# Side-chain replacements in a minibinder against a Serratia tail fiber assembly protein

The surface that the binder covers on its target, a tail fiber assembly protein from Serratia, spans several loops, a short stretch of strand and parts of helices. It mixes aliphatic and aromatic side chains with polar and acidic ones.

Target sequence: MKTMKSLGVYVPEEPKLGAGVLYLKCESGQDWYDSQSEFMPDSMKIAFNQAGVICCASVDISMLWPINMSVAEIPKTDVPNGFYPDGSWFYDGSIIYQNKAIVVENERSERNAFATEIITPLQDAVDSGISTPDEEAKLLEWKKYRALLSRVDAGQDEISWPDQPVV

Starting minibinder, 66 residues: SAEEKIKIAKEIVEGFKKNGKGYSDFKKALEELEKIKVKEPADKQQIYRIMQELRDELEERVAKRQ

Here is the predicted structure of the unmutated complex.
């Protein structure tokens, strides 16, 4: 399985591709374009940064642009179920693994944004003096929900999500 | 054509910047970008720069929630 460490921009002595093409070279001096044929055709290729965060992944090596990243190939059988390079998946030099706290934080943020969408027009109605009793009751329920979301701790092993009010 | 595909990619990212509300919108945009196939290295580099704009936008939003 091939690995290329710390790919960075360089100027080749004899550029082989058209005008405007940037070239990458890894730490050991191998050119990115020349090296692509050395990867296995059916492996998963991952590009990851210095913190180990997987930023791009494809079976097709030509779909990666690993500027300021490292590249490794992994047997497809070693790719975890549900793997997607969304910022929550890491490579430690051996395995692909997920940081569950990042997953919880992303979910909390999404639920909070949705609650804010519901709250904003209800709050406007109250602030402008045209609210109905039903709108005021709905506003309080959604504000309570959003407040409970802010208390969710992404670091816990078990996450207890507050119940979402009726839309 | 490659020019048309690059235009579509730019529109996907701009749509996320204007209307994207959370992580599921980011994943949807990224998946659409990953489907765009171009052949020439210069065109691939433009697609990747556009994909990096999408990732930078998400990173910025995550940083602001801290």
């Amino acid at each position: 399985m091939k690995t290329m460490k710390s790919l960075g921009v360089y100027v080749p002595e004899e550029p082989k591709l058209g005008a405007g093409v940037l070239y990458l070279k890894c730490e050991s001096g191998q050119d990115w374009y020349d090296s692509q044929s050395e990867f296995m055709p059916d492996s998963m290729k991952i590009a990851f940064n210095q913190a180990g965060v997987i930023c791009c992944a494809s079976v097709d090596i030509s779909m990666l642009w690993p500027i300021n990243m490292s590249v490794a190939e992994i047997p497809k059988t070693d790719v975890p179920n549900g793997f997607y390079p969304d910022g929550s998946w890491f490579y430690d030099g051996s395995i692909i693994y997920q940081n569950k706290a990042i997953v919880v934080e992303n979910e909390r943020s999404e639920r909070n944004a949705f609650a804010t969408e519901i709250i904003t027009p209800l709050q406007d109605a109250v602030d402008s003096g045209i609210s109905t009793p039903d709108e005021e009751a709905k506003l309080l329920e959604w504000k309570k929900y959003r407040a409970l979301l802010s208390r969710v701790d992404a670091g816990q092993d078990e996450i207890s999500w507050p119940d979402q009010p009726v839309v | 054509s490659a020019e048309e595909k690059i235009k579509i990619a730019k529109e996907i990212v701009e749509g996320f910047k204007k209307n994207g509300k959370g992580y599921s919108d980011f994943k949807k945009a990224l998946e659409e970008l990953e489907k765009i196939k171009v052949k020439e290295p210069a065109d691939k580099q433009q697609i990747y720069r556009i994909m990096q704009e999408l990732r930078d936008e998400l990173e910025e939003r995550v940083a602001k929630r801290q």

All structures and effects described here come from computation, and none has been measured experimentally. Each step makes one or two replacements in the template, the best design up to that point, and is judged against it.

## E59L

E59L is expected to strengthen the complex with the target. The starting design cannot be placed reliably, whereas the variant can, with Leu59 of the binder's third helix grazing target Val53, Cys55 and Gly87. This largely nonpolar patch probably accepts a hydrocarbon more readily than a carboxylate, which is costly to withdraw from water. The variant becomes the template.

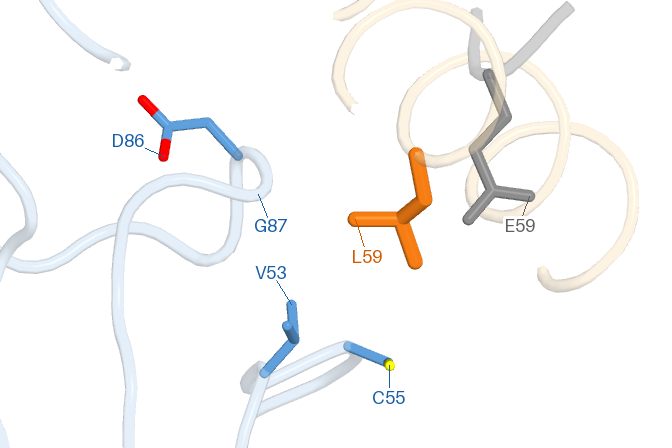
E59L beside target Val53, Cys55 and Gly87, with the old side chain in gray, the new one in orange and target residues in blue. These views use one predicted model apiece and draw its polar contacts as dashes; the text counts only contacts that most of the models share.

## Q45L

Engineered into the template, Q45L is predicted to loosen binding. Gln45, in the third helix, rests against target Val21, Leu22 and Trp65, and hydrogen-bonds to target Tyr33 and the Leu22 backbone. With leucine, the binder has no dependable placement. Leucine is similar in size but lacks the amide, suggesting that these hydrogen bonds help to position the helix. Gln45 stays.

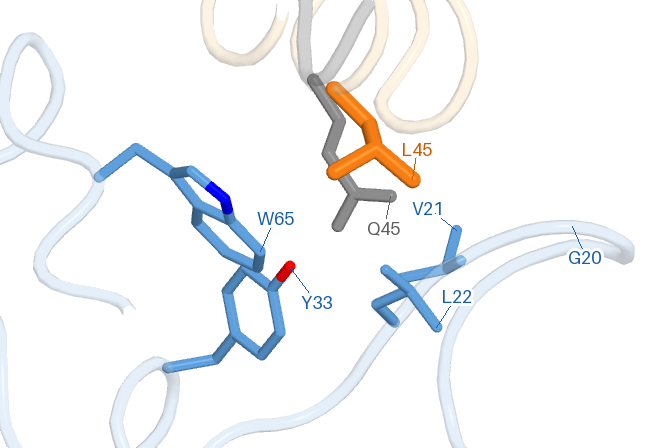
Q45L among target Val21, Leu22, Tyr33 and Trp65.

## R65L

R65L has essentially no effect on predicted binding. Arg65, at the end of the third helix, lies against target Glu105 and Ser109 and hydrogen-bonds to target Asn106 and Ser109. Leucine gives up those bonds and contacts target Ile102 and Glu105. Either the bonds contribute little or the new packing offsets their loss. The template keeps Arg65.

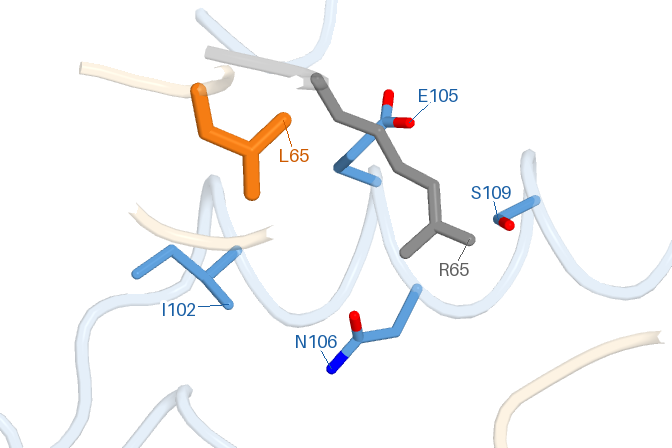
R65L beside target Ile102, Glu105, Asn106 and Ser109.

## K27S

K27S is expected to weaken the complex. Lys27, in the binder's second helix, leans on target Tyr84, while the serine variant cannot be positioned with confidence. The methylene groups of lysine can cover an aromatic ring, and serine is probably too short to do so. Lys27 is retained.

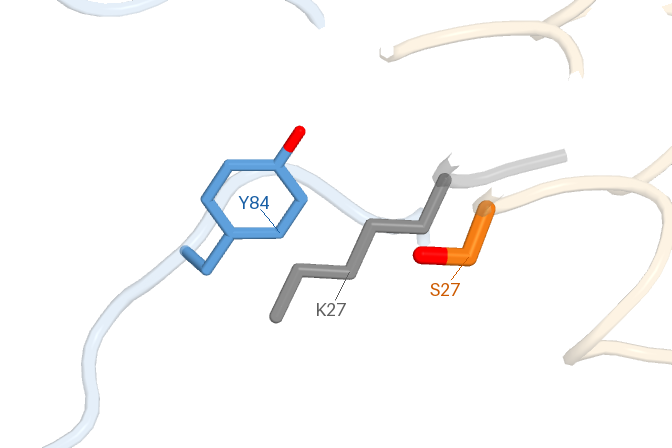
K27S next to target Tyr84.

## Y48L

Introduced into the template, Y48L greatly tightens predicted binding. Tyr48, in the third helix, contacts target Ser62, Met63 and Trp65 and hydrogen-bonds to the Ser62 backbone. Leucine keeps only the Met63 contact. Elsewhere, binder Lys21 reaches target Phe114 and binder Val62 reaches target Gly87, while binder Arg55 loses its hydrogen bond to the backbone of target Cys55.

The local contacts alone do not explain so large a gain. One inference is that the smaller leucine suits the flexible, nonpolar methionine and lets the whole binder settle more favorably. Leu48 joins Leu59 in the template.

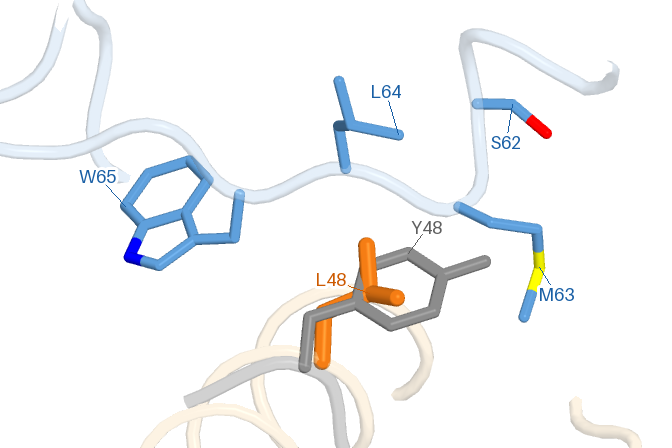
Y48L against target Ser62, Met63, Leu64 and Trp65.

## G22I

G22I makes little difference to modelled binding. Gly22, in the loop before the second helix, only brushes target Glu110, whereas isoleucine packs against it. The backbone of binder Tyr23 gains a hydrogen bond to the same glutamate, but binder Lys21 leaves target Ala113 and Phe114. These changes may cancel, and Gly22 stays.

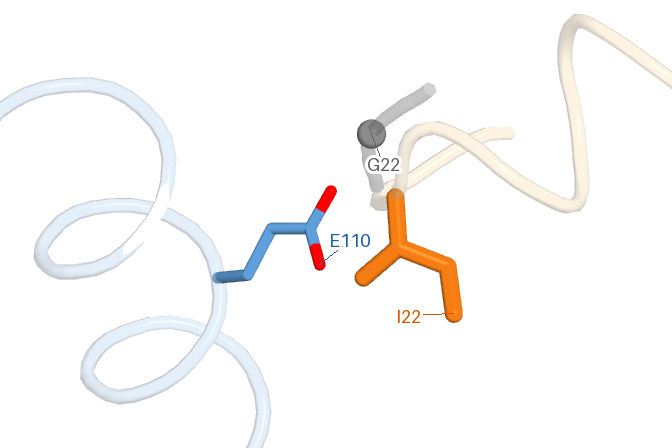
G22I next to target Glu110.

## L59Q and R65Y

Together, L59Q and R65Y are expected to weaken the complex severely. Leu59 packs against target Cys55 in the template, but glutamine merely skims target Asn49 and Cys55. Tyr65 keeps the arginine's contacts with target Glu105 and Ser109, without the bond to Asn106. Binder Lys21, Val62 and Gln66 lose target Phe114, Gly87 and Ile102, respectively, although binder Arg55 regains its backbone partner.

A polar group at position 59 is a plausible cause, given the earlier result with glutamate, but neither replacement is isolated. Neither is kept.

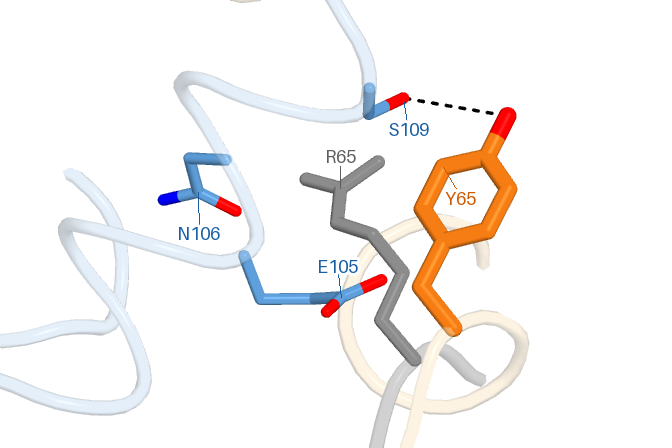
R65Y beside target Glu105, Asn106 and Ser109.

## R65K

Built into the template, R65K is predicted to preserve binding. Like arginine, lysine lies along target Glu105 and Ser109 and hydrogen-bonds to the serine, but it does not bond to target Asn106. Binder Pro41 gains contact with target Leu17 as binder Lys21 loses target Phe114. The Asn106 bond again appears dispensable. The template is unchanged.

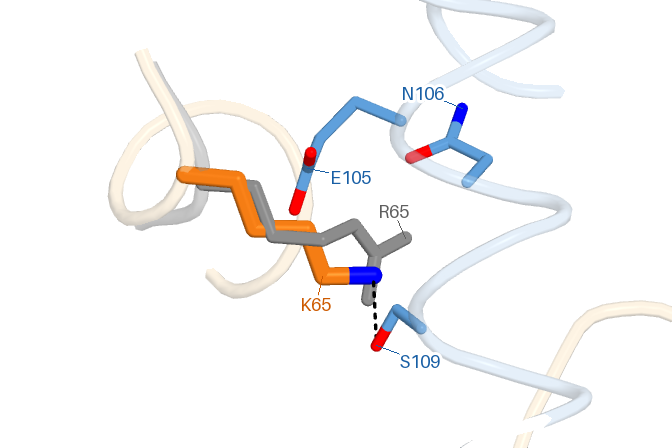
R65K beside target Glu105, Asn106 and Ser109.

## Y23H and E34W

Y23H with E34W has no appreciable effect on computed binding. Both positions lie in the second helix. Tyr23 contacts target Tyr84 and Asp86; histidine keeps Asp86 and adds a hydrogen bond from its backbone to target Glu110. Trp34 packs against target Met63, which Glu34 hardly reaches. Binder Lys21 loses target Ala113 and Phe114, and binder Gln66 loses target Ile102, perhaps offsetting the additions. The pair is not carried forward.

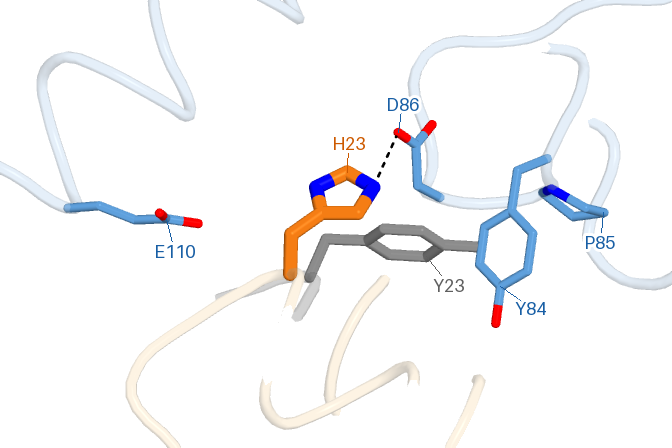
Y23H among target Tyr84, Asp86 and Glu110.

## L59I

L59I is expected to leave the strength of the complex about the same. Isoleucine retains the leucine's contact with target Cys55 and adds target Val53. The patch seems to accept an aliphatic side chain of this size with either branching pattern. Leu59 remains.

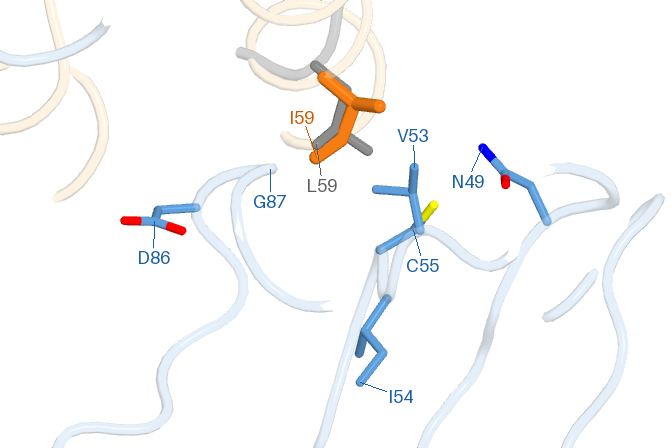
L59I against target Val53, Cys55 and Gly87.

## P41T and L59F

Engineered into the template together, P41T and L59F loosen predicted binding. Near the start of the third helix, Pro41 grazes target Leu17 and Val21, while threonine packs against these and target Tyr33. Phe59 extends beyond target Cys55 to Pro85, Asp86 and Gly87. The backbone of binder Tyr23 bonds to target Glu110, but binder Lys21 and Val62 lose target Phe114 and Gly87.

Broader contact at the replaced positions thus brings no net benefit. The ring may be too bulky, or threonine may alter the start of the helix; this step cannot distinguish the two. Both are dropped.

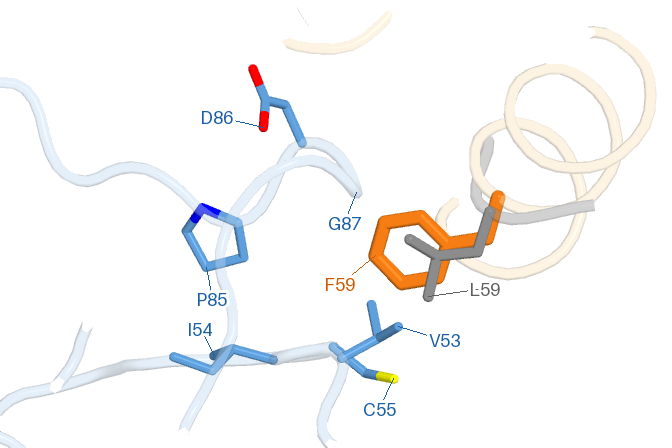
L59F against target Cys55, Pro85, Asp86 and Gly87.

## Q52M and L59G

Q52M with L59G sharply weakens predicted binding. Gln52, in the third helix, lightly touches target Trp65 and Met69, and methionine packs against Met69. Gly59 makes no lasting contact with the target. Binder Lys21 and Val62 again lose target Phe114 and Gly87, while binder Arg55 bonds to the backbone of target Cys55.

Glycine removes the leucine's packing on Cys55 and generally destabilizes helices, making it the likelier cause, although Met52 may contribute. The template stands.

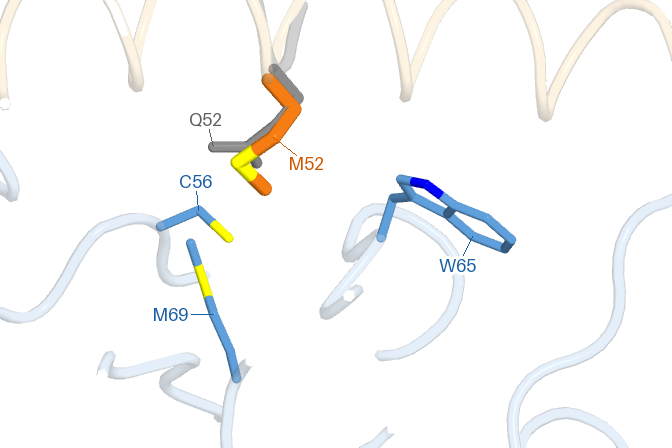
Q52M among target Cys56, Trp65 and Met69.

## K21V

K21V is expected to leave the complex about as strong as before. From its binder loop, Lys21 lies across target Ala113, Phe114 and Glu117 and forms a salt bridge with Glu117. Valine only skims target Glu110 and Ala113, while the backbone of binder Tyr23 gains its bond to Glu110. The salt bridge may be worth little, as is common where water competes for the charges. Lys21 stays.

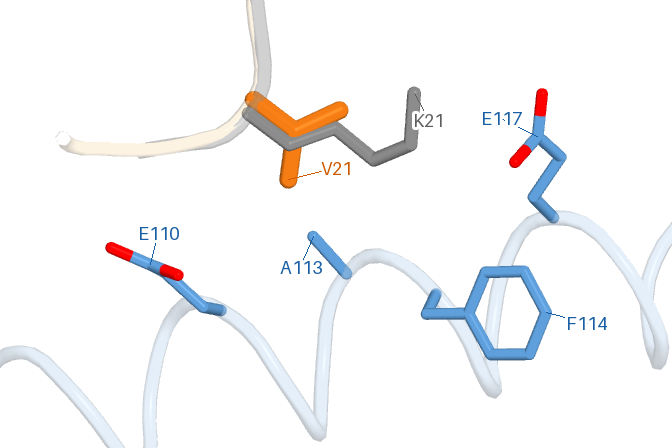
K21V beside target Glu110, Ala113, Phe114 and Glu117.

## Y23R and Q52N

Introduced together, Y23R and Q52N are predicted to tighten binding. Arg23 preserves the tyrosine's packing against target Tyr84 and Asp86, adds a salt bridge to Asp86, and bonds through its backbone to target Glu110. Asn52, shorter than glutamine by a methylene group, exchanges glancing contacts for a hydrogen bond to the backbone of target Trp65. Binder Leu48 now also packs against that tryptophan.

Charge complementarity and a better placed amide are both plausible contributors, and neither can be credited alone. The Glu110 bond is unlikely to suffice, since it also appears in variants that do not improve. Both replacements enter the template.

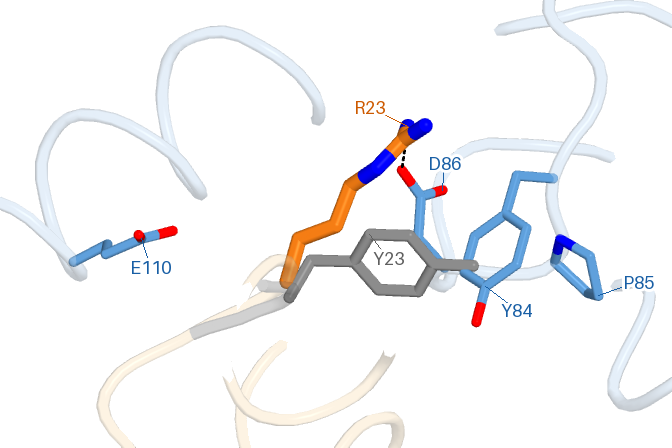
Y23R among target Tyr84, Asp86 and Glu110.

## R49Q

R49Q has almost no effect on modelled binding. Arg49, in the third helix, rests on target Leu22, whereas glutamine only brushes target Leu22 and Trp65. Binder Lys44 also loses its packing against target Ser62. These contacts appear to be minor, and the template keeps Arg49.

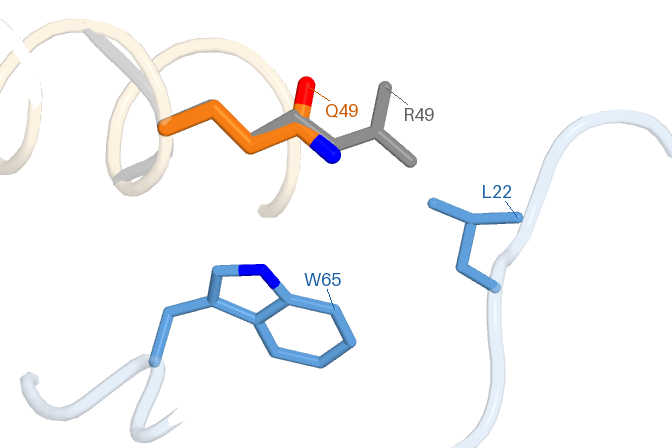
R49Q beside target Leu22 and Trp65.

## K27E and E34K

K27E and E34K together are expected to leave the strength of the complex essentially unchanged. Glu27 lies against target Tyr84 as lysine does, and Lys34, like glutamate, scarcely reaches target Met63. Binder Lys44 loses its packing against target Ser62. Read alongside K27S, this suggests that length matters more than charge at position 27, although the paired reversals could compensate for each other. Neither is adopted.

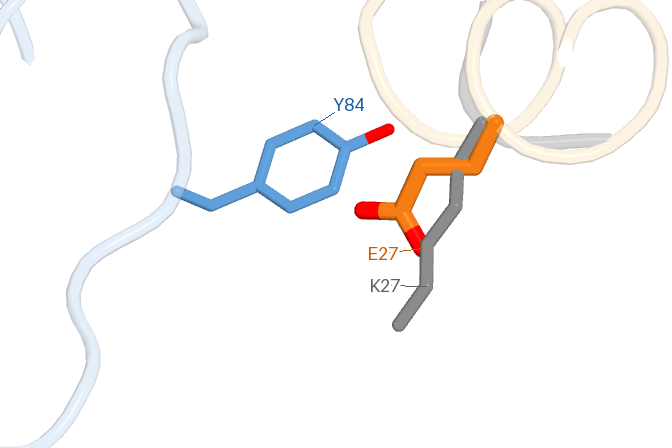
K27E next to target Tyr84.

## The design with Y23R, Y48L, Q52N and E59L

The best design of the series carries these four replacements. It has a confidently modelled interface and is predicted to bind far better than the starting design.

Final sequence: SAEEKIKIAKEIVEGFKKNGKGRSDFKKALEELEKIKVKEPADKQQILRIMNELRDELLERVAKRQ

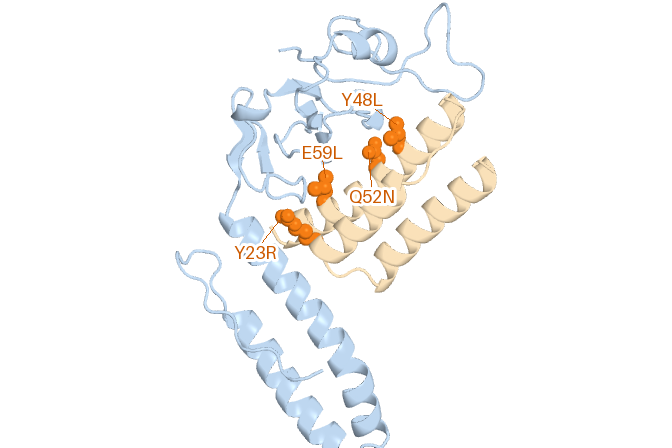
The whole final complex, with the target in pale blue, the binder in pale orange and the side chains changed by Y23R, Y48L, Q52N and E59L as orange spheres.

The predictions favor an interface carried mainly by the binder's third helix. They prefer medium-sized aliphatic side chains at two sites: leucine at position 48, against target Met63 and Trp65, and leucine or isoleucine at 59, against target Cys55. Position 45 favors glutamine, whose amide bonds to target Tyr33 and the Leu22 backbone. Asn52, bonded to the backbone of target Trp65, is favored jointly with Arg23, paired with target Asp86. Position 27 appears to need a side chain long enough to cover target Tyr84. Binder positions 21, 22, 34, 49 and 65 tolerate at least some variation.

The predictions argue against glutamate at 59, leucine at 45, tyrosine at 48 and serine at 27. Glutamine, glycine and phenylalanine at 59 also look unfavorable, though each is seen only alongside another replacement.